User: The target is a DUF6894 domain-containing protein from Alphaproteobacteria, and the binder is an antibody Fv.

Target sequence: MPRYYFDIKDGQDFPDAEGSEWPDLNAARVEAVRYAAEVLKEMPERFWHCEAWLMSVFDQHRQPLFTLKFVAETAPLPKAA

Starting design: VH: QVQLQESGPGLVKPSETLSLTCTVSGFSDSYYADHWVRQAPGKGLEWLGVIYDDSITKYNTPFTSRLTISVDTSKNQFSLKLSSVTAADTAVYYCARRSSPNSHHWGQGTLVTVSS VL: EIVLTQSPDFQSVTPKEKVTITCRASQSVGIDLHWYQQKPDQSPKLLIKHASILLSGIPSRFSGSGSGTDFTLTINSLEAEDAATYYCQQSDTFPYTFGQGTKLEIK

Predicted structure:
């Protein structure tokens, strides 16, 4: 099975050194969402320490495949007329 | 290949502090969650707490006043200190690390006996 | 804290039979329920994460199902090497908790 790497960036870089095997890209996409949800649920405070929380997924040769980006946008103040 | 090894005294006197270290070898991710779990002889598993790579900790409720978990990233080690031990703290202590979707590694466990 | 109650506590089973172990949570844990196997004198081994996702290297005779409060571990055709104690564990809410365990023996 192909090996995929799931790196996290939350203001710091956390490369996935070990990786994990999944049957195909669709399985890796589903796992990326599940893994991101697990991490964010476990430590929701760390989400607020950066502008964007990223999970970048790579193939076995460390070529980039896709990135999940989690952001919060503060509602803008009403414009003065 | 990531490997975990618990180390520390196997015998601790009542009222003293139980101190264990888990040494992580192999190349591991920089993101991780490091857990301590114990098992009294003939009993089930009991989660003690977790420490993350940024040193944030969460402890099981009965242990919040007695338990300290710490990490030393320069040595690839994390530690447990449990103060004021009694015979009820006699158990096999396991360390465990989670770092990626299928990266769940456990140490072999070390028995700590609390006895006079 | 979330209490996990397993059933049965103990079961003696014949090889090749189907075995079902249940885990009930005192409040919903969504799908954040995991199953461990522990053989005598060994550390626990994760079999299934998030109720139904089988880990790499785990035989396909193991499966998990459920969500919310009621969860099931199934061994479709029991093999002798499956004699062990099985624990459910939740990671929805700190503190993490384990069920009391289910011991399987081979007849």

What is the site like?

Reply: The target's helices present charged residues, including E31, R34, E38, K41, E42 and R46, along with Y35 and V39. Its strands contribute F6, I8 and W53, and its loops add M43 and the stretch from F14 to W22.

HC and LC mark the binder's heavy and light chains, each numbered sequentially. The structures and binding effects here are all computed, not measured. Each step is compared with the parent, the best design so far.

User: Does S to M at HC position 28 strengthen the binder's hold on the target?

Reply: No, predicted binding stays roughly where it was, so the parent stands. In CDR-H1, serine only grazes target A17, while the longer methionine rests against it. An alanine offers little surface to bury, which may be why the closer contact adds so little.

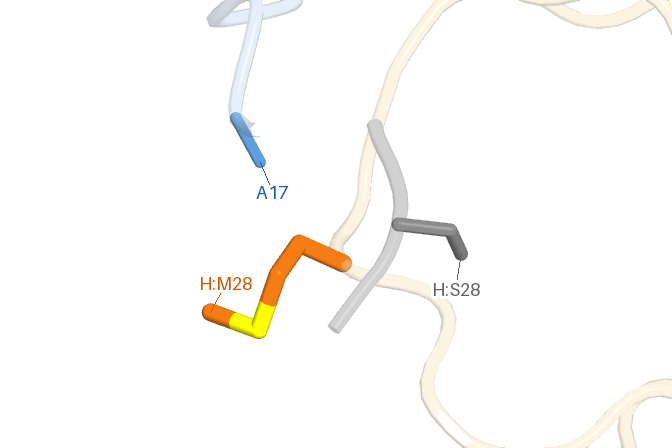
S to M at HC position 28 beside target A17, with the old side chain gray, the new one orange and the target blue. In every panel, a dashed line is a polar contact in that particular model; the text counts only contacts that most of the models share.

User: With D to Y at HC position 29, is binding tighter or looser than the parent's?

Reply: Neither; it is predicted to bind about as well, and the change is not kept. This CDR-H1 aspartate lies against target P15. Tyrosine skims target F14, P15 and A17 without settling on any, so its ring seems to find no useful seat.

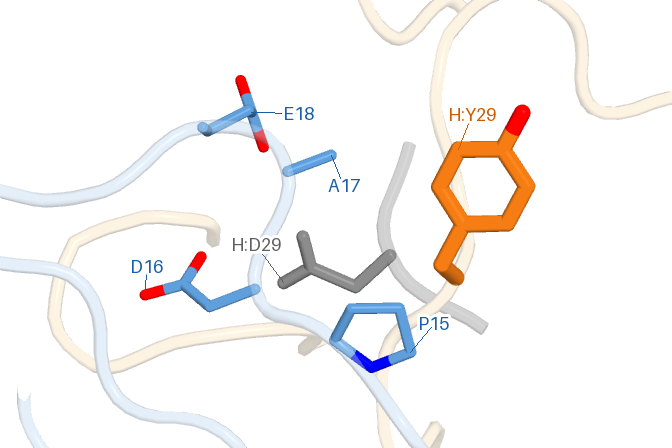
D to Y at HC position 29, with target P15, D16, A17 and E18.

User: After D to K at that same position, does the binder attach better?

Reply: No, it is expected to attach about as before, so aspartate stays. Lysine leans on target F14 instead of P15, and the backbone hydrogen bond from HC S99 to target Y35 disappears. With acidic, aromatic and basic residues faring alike, HC position 29 looks tolerant.

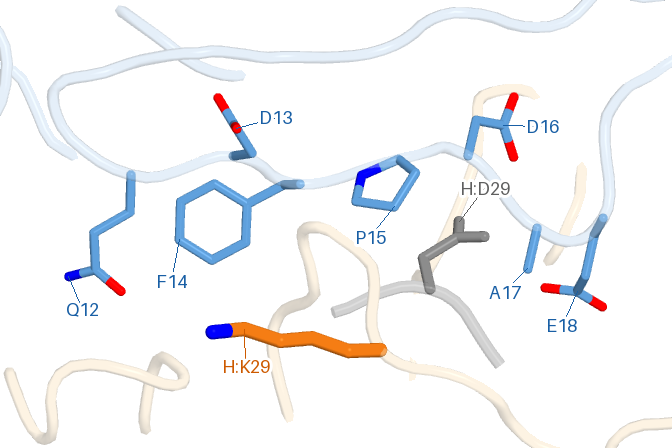
D to K at HC position 29, with target residues Q12 through E18.

User: Assess whether Y to F at HC position 52 damages binding.

Reply: It doesn't; predicted binding improves, and this variant becomes the parent. Either ring in CDR-H2 sits against target E42 and M43, but phenylalanine lacks the hydroxyl that hydrogen-bonds to E42. Polar groups must shed water to enter an interface, and this hydrogen bond may not repay that cost.

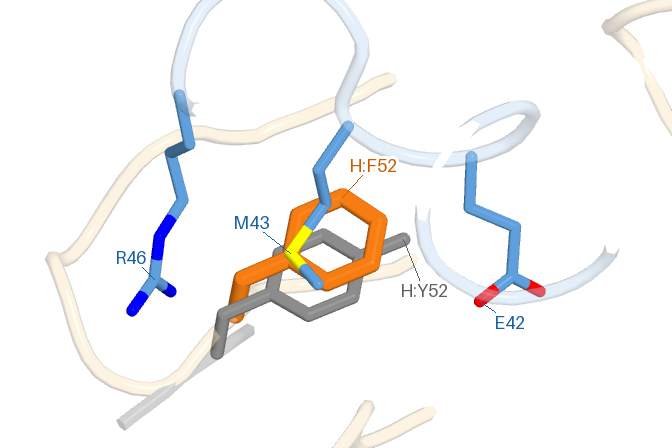
Y to F at HC position 52, with target E42, M43 and R46.

User: What's the effect of Y to T at HC position 31?

Reply: Negative, by prediction, so tyrosine stays. Its ring reaches from CDR-H1 to target I8, F14 and M43, whereas threonine keeps only F14. Close contacts also go between HC R98 and target E38, and between LC H50 and target R34. Threonine is probably too short to cover this hydrophobic patch.

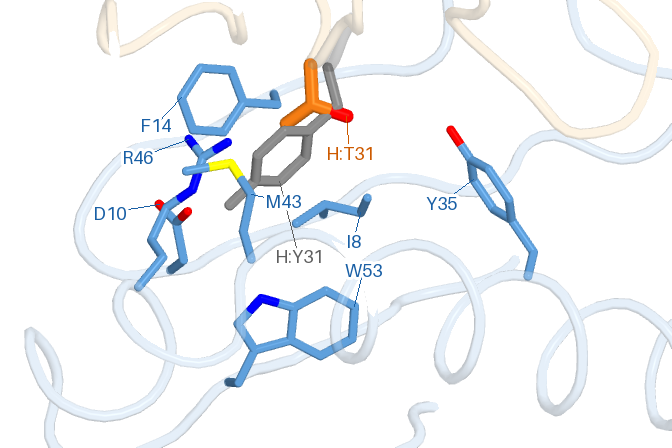
Y to T at HC position 31, with target residues including I8, F14 and M43.

User: Choose one label for D to M at HC position 53: beneficial, detrimental or neutral.

Reply: Neutral, as modelled, and the parent is unchanged. The CDR-H2 aspartate contacts target F14 and forms a salt bridge with target R46. Methionine keeps the F14 contact and gives up the bridge, which suggests that a negative charge is dispensable here.

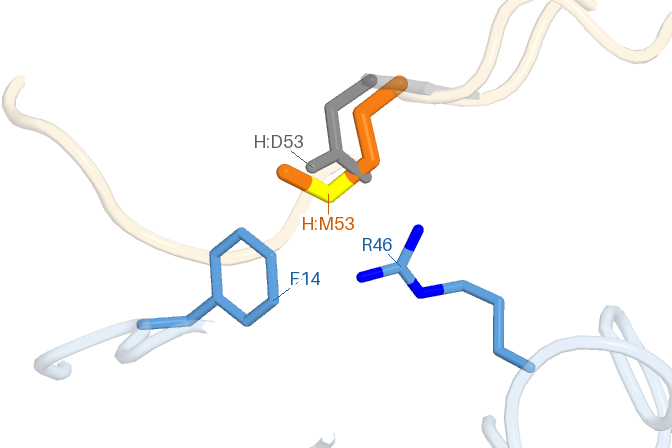
D to M at HC position 53, with target F14 and R46.

User: Does R to Q at HC position 98 strengthen binding?

Reply: No, predicted binding gets far weaker, and arginine is retained. From CDR-H3 it lies along target E38 and forms salt bridges with E38 and E42. Glutamine, shorter and uncharged, manages only a hydrogen bond to E38. HC Y31 gains a hydrogen bond to target W53, but that apparently cannot replace a positive charge beside these acids.

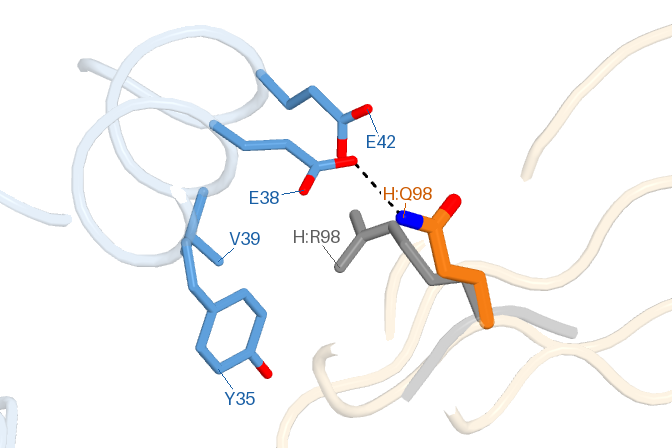
R to Q at HC position 98, with target Y35, E38, V39 and E42.

User: Does the variant with D to S at LC position 32 bind more tightly or more loosely than the parent?

Reply: More loosely, according to the prediction, so it is set aside. The CDR-L1 aspartate forms a salt bridge with target K41, which serine hardly reaches. LC H50 also loses its contact with target R34. The missing charge pair is the likeliest cause.

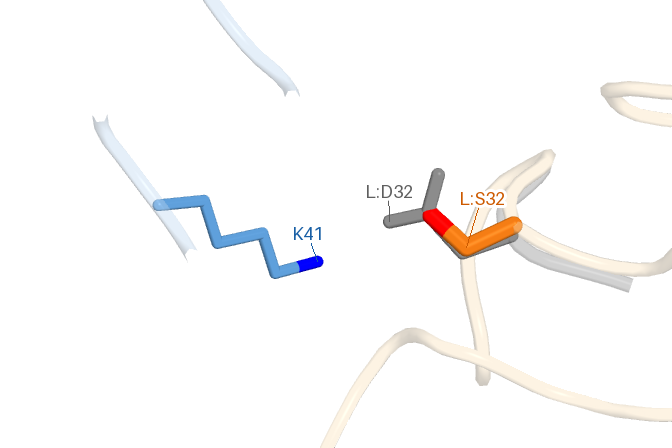
D to S at LC position 32, with target K41.

User: After K to F at LC position 49, does the binder attach better than before?

Reply: No, it is predicted to attach far less well, and lysine stays. Although it belongs to the framework, this lysine makes a salt bridge with target E31. Phenylalanine merely brushes target W22 and E31, and HC R98 fits less closely against target E38. The change seems to leave E31 without its partner while offering little aromatic contact in return.

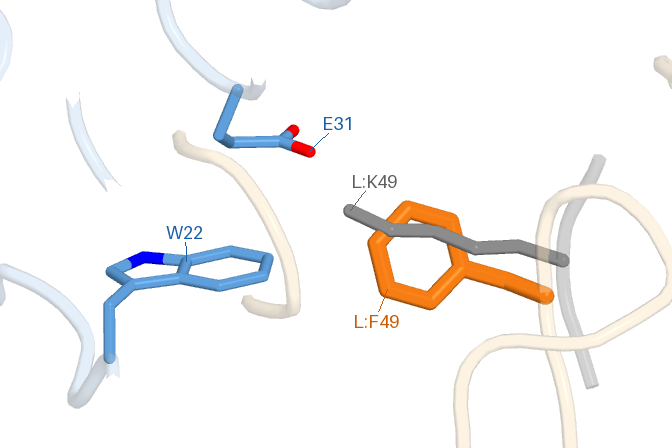
K to F at LC position 49, with target W22 and E31.

User: Does S to Q at HC position 99 damage binding?

Reply: It doesn't; computed binding is stable, and the parent remains. In CDR-H3, serine's backbone hydrogen bond to target Y35 gives way to a hydrogen bond from glutamine to target E18.

Other hydrogen bonds shift too. HC S30 gains one to the backbone of target P15, HC S100 a backbone bond to target Y35, and LC H50 one to target E38. LC Y96 loses its bond to target E42, and HC R98 sits less snugly on E38. The gains and losses plausibly cancel.

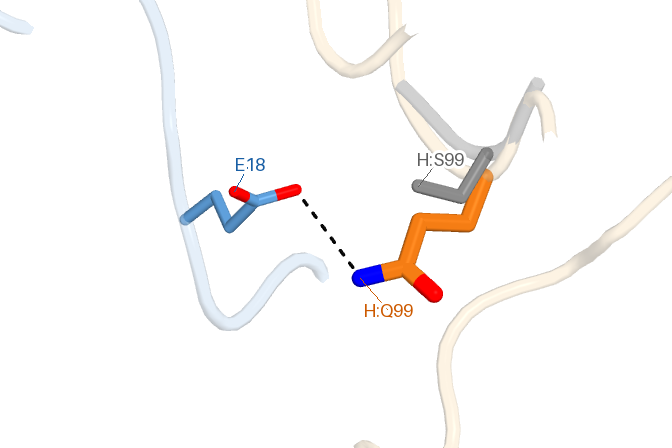
S to Q at HC position 99, with target E18.

User: What's the effect of D to I at HC position 53?

Reply: Positive, in the predictions, and the change joins HC F52 in the parent. Isoleucine gives up the salt bridge but nestles against target F14, M43 and R46. HC F27 gains contact with target E18, while hydrogen bonds from HC S99 to target Y35 and from LC Y96 to target E42 are lost. Since methionine engages only F14 and brings no gain, the branched shape may matter more than hydrophobicity alone.

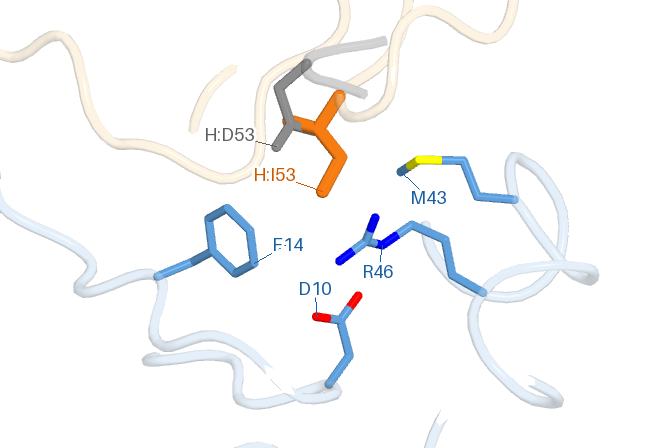
D to I at HC position 53, with target D10, F14, M43 and R46.

User: Is S to F at HC position 100 beneficial, detrimental or neutral?

Reply: Strongly detrimental, as modelled, so it is dropped. This CDR-H3 serine lightly touches target D16, E18, G19 and Y35. Phenylalanine presses on target Y35 and V39, with a backbone hydrogen bond to Y35.

Elsewhere, HC Y31 and N102 gain hydrogen bonds to target R46 and S20 respectively, and HC I56 meets target E45. However, HC F27 comes away from target A17 and E18, and HC P101 from target E31. The bulky ring may be forcing its surroundings into a poorer fit.

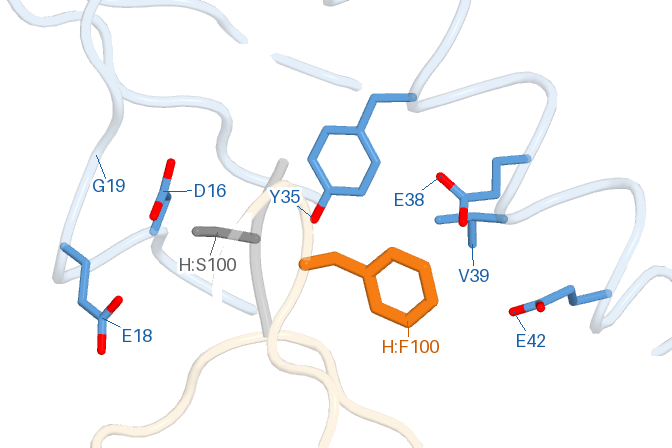
S to F at HC position 100, with target residues including D16, E18, Y35 and V39.

User: Does F to W at HC position 52 strengthen the hold on the target?

Reply: No, predicted binding gets weaker, and phenylalanine stays. Tryptophan meets the same target residues, E42 and M43. HC D29 gains contact with target P15, but HC I53 loses contact with target R46, so the larger ring may disturb its neighbor.

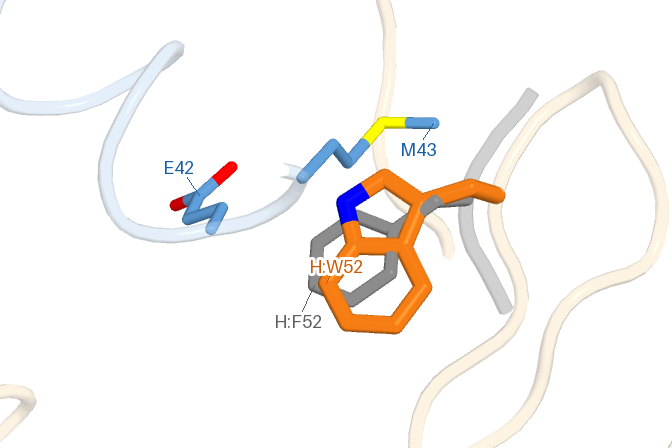
F to W at HC position 52, with target E42 and M43.

User: With S to G at HC position 100, is binding tighter or looser?

Reply: Tighter, the prediction says, and this variant is the new parent. Of serine's light contacts with target D16, E18, G19 and Y35, glycine retains only the last, while HC N102 comes to rest on target W22. Glycine has no side chain and allows more backbone angles, which may let CDR-H3 settle. A cramped spot would also fit the result with phenylalanine.

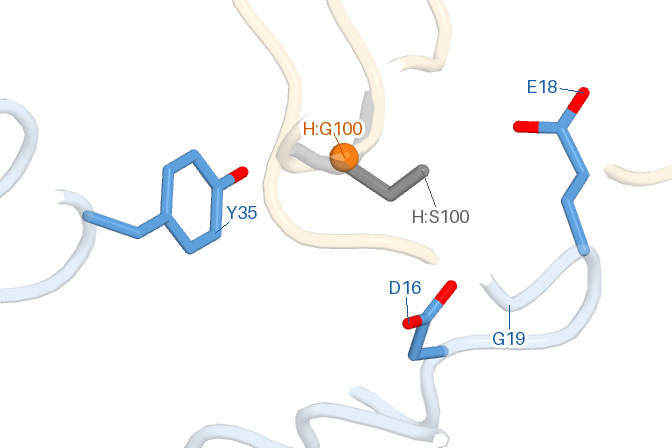
S to G at HC position 100, with target D16, E18, G19 and Y35.

User: After P to H at HC position 101, does the binder attach better?

Reply: No, it is expected to attach much less well, so proline is kept. This CDR-H3 proline sits against target F6, E31 and Y35. Histidine keeps those contacts, adds target W22, and hydrogen-bonds to target S20 and E31, so its own contacts don't explain the drop. Farther off, HC V2 parts from target E18, and HC I53 from target M43 and R46. Perhaps proline's rigidity holds the loop in a shape that suits the whole interface.

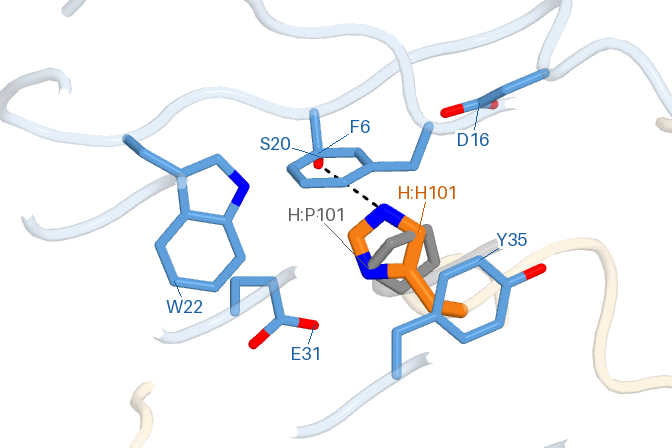
P to H at HC position 101, with target residues including F6, S20, W22, E31 and Y35.

User: Assess whether F to D at HC position 27 damages binding.

Reply: It doesn't; predicted binding holds steady, and the parent stands. The CDR-H1 phenylalanine rests on target A17, which aspartate scarcely reaches. HC G100 gains a backbone hydrogen bond to target Y35, while HC S99 loses its hydrogen bond to target E18 and HC N102 its contact with target W22. As at HC position 28, contact with A17 seems to matter little.

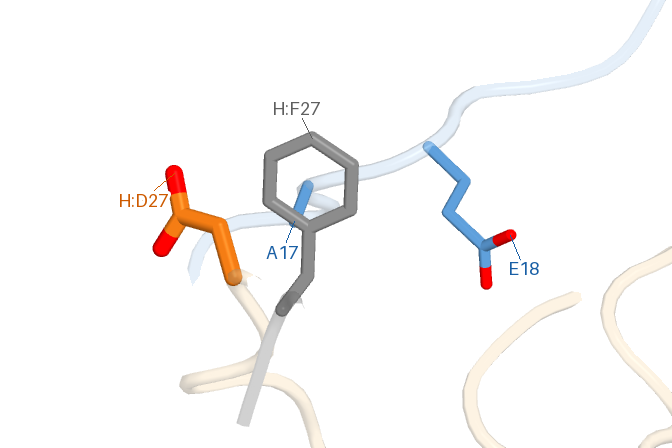
F to D at HC position 27, with target A17 and E18.

User: Which design is best overall?

Reply: The one carrying Y to F at position 52, D to I at position 53 and S to G at position 100, all in HC. It is predicted to bind far better than the start, and its interface is modelled with confidence.

Final design: VH: QVQLQESGPGLVKPSETLSLTCTVSGFSDSYYADHWVRQAPGKGLEWLGVIFIDSITKYNTPFTSRLTISVDTSKNQFSLKLSSVTAADTAVYYCARRSGPNSHHWGQGTLVTVSS VL: EIVLTQSPDFQSVTPKEKVTITCRASQSVGIDLHWYQQKPDQSPKLLIKHASILLSGIPSRFSGSGSGTDFTLTINSLEAEDAATYYCQQSDTFPYTFGQGTKLEIK

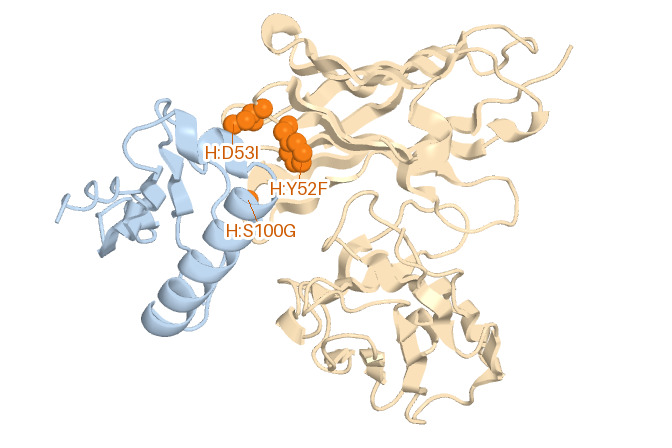
The whole final complex, with the target pale blue, the binder pale orange and the side chains that differ from the start as orange spheres.

User: What does this target want from a binder?

Reply: The predictions favor complementary charges along its helices: HC R98 for target E38 and E42, LC K49 for target E31, and LC D32 for target K41. Over the hydrophobic patch of target I8, F14 and M43, they favor a large ring in HC Y31, with branched HC I53 and the plain ring of HC F52 alongside. In CDR-H3, near target Y35, they prefer tiny HC G100 followed by rigid HC P101.

HC positions 27, 28, 29 and 99 tolerate the changes tried but gain nothing from them. The predictions argue against removing those charge partners, shrinking HC position 31, or adding bulk at HC positions 52, 100 and 101, even when the larger residue makes new contacts.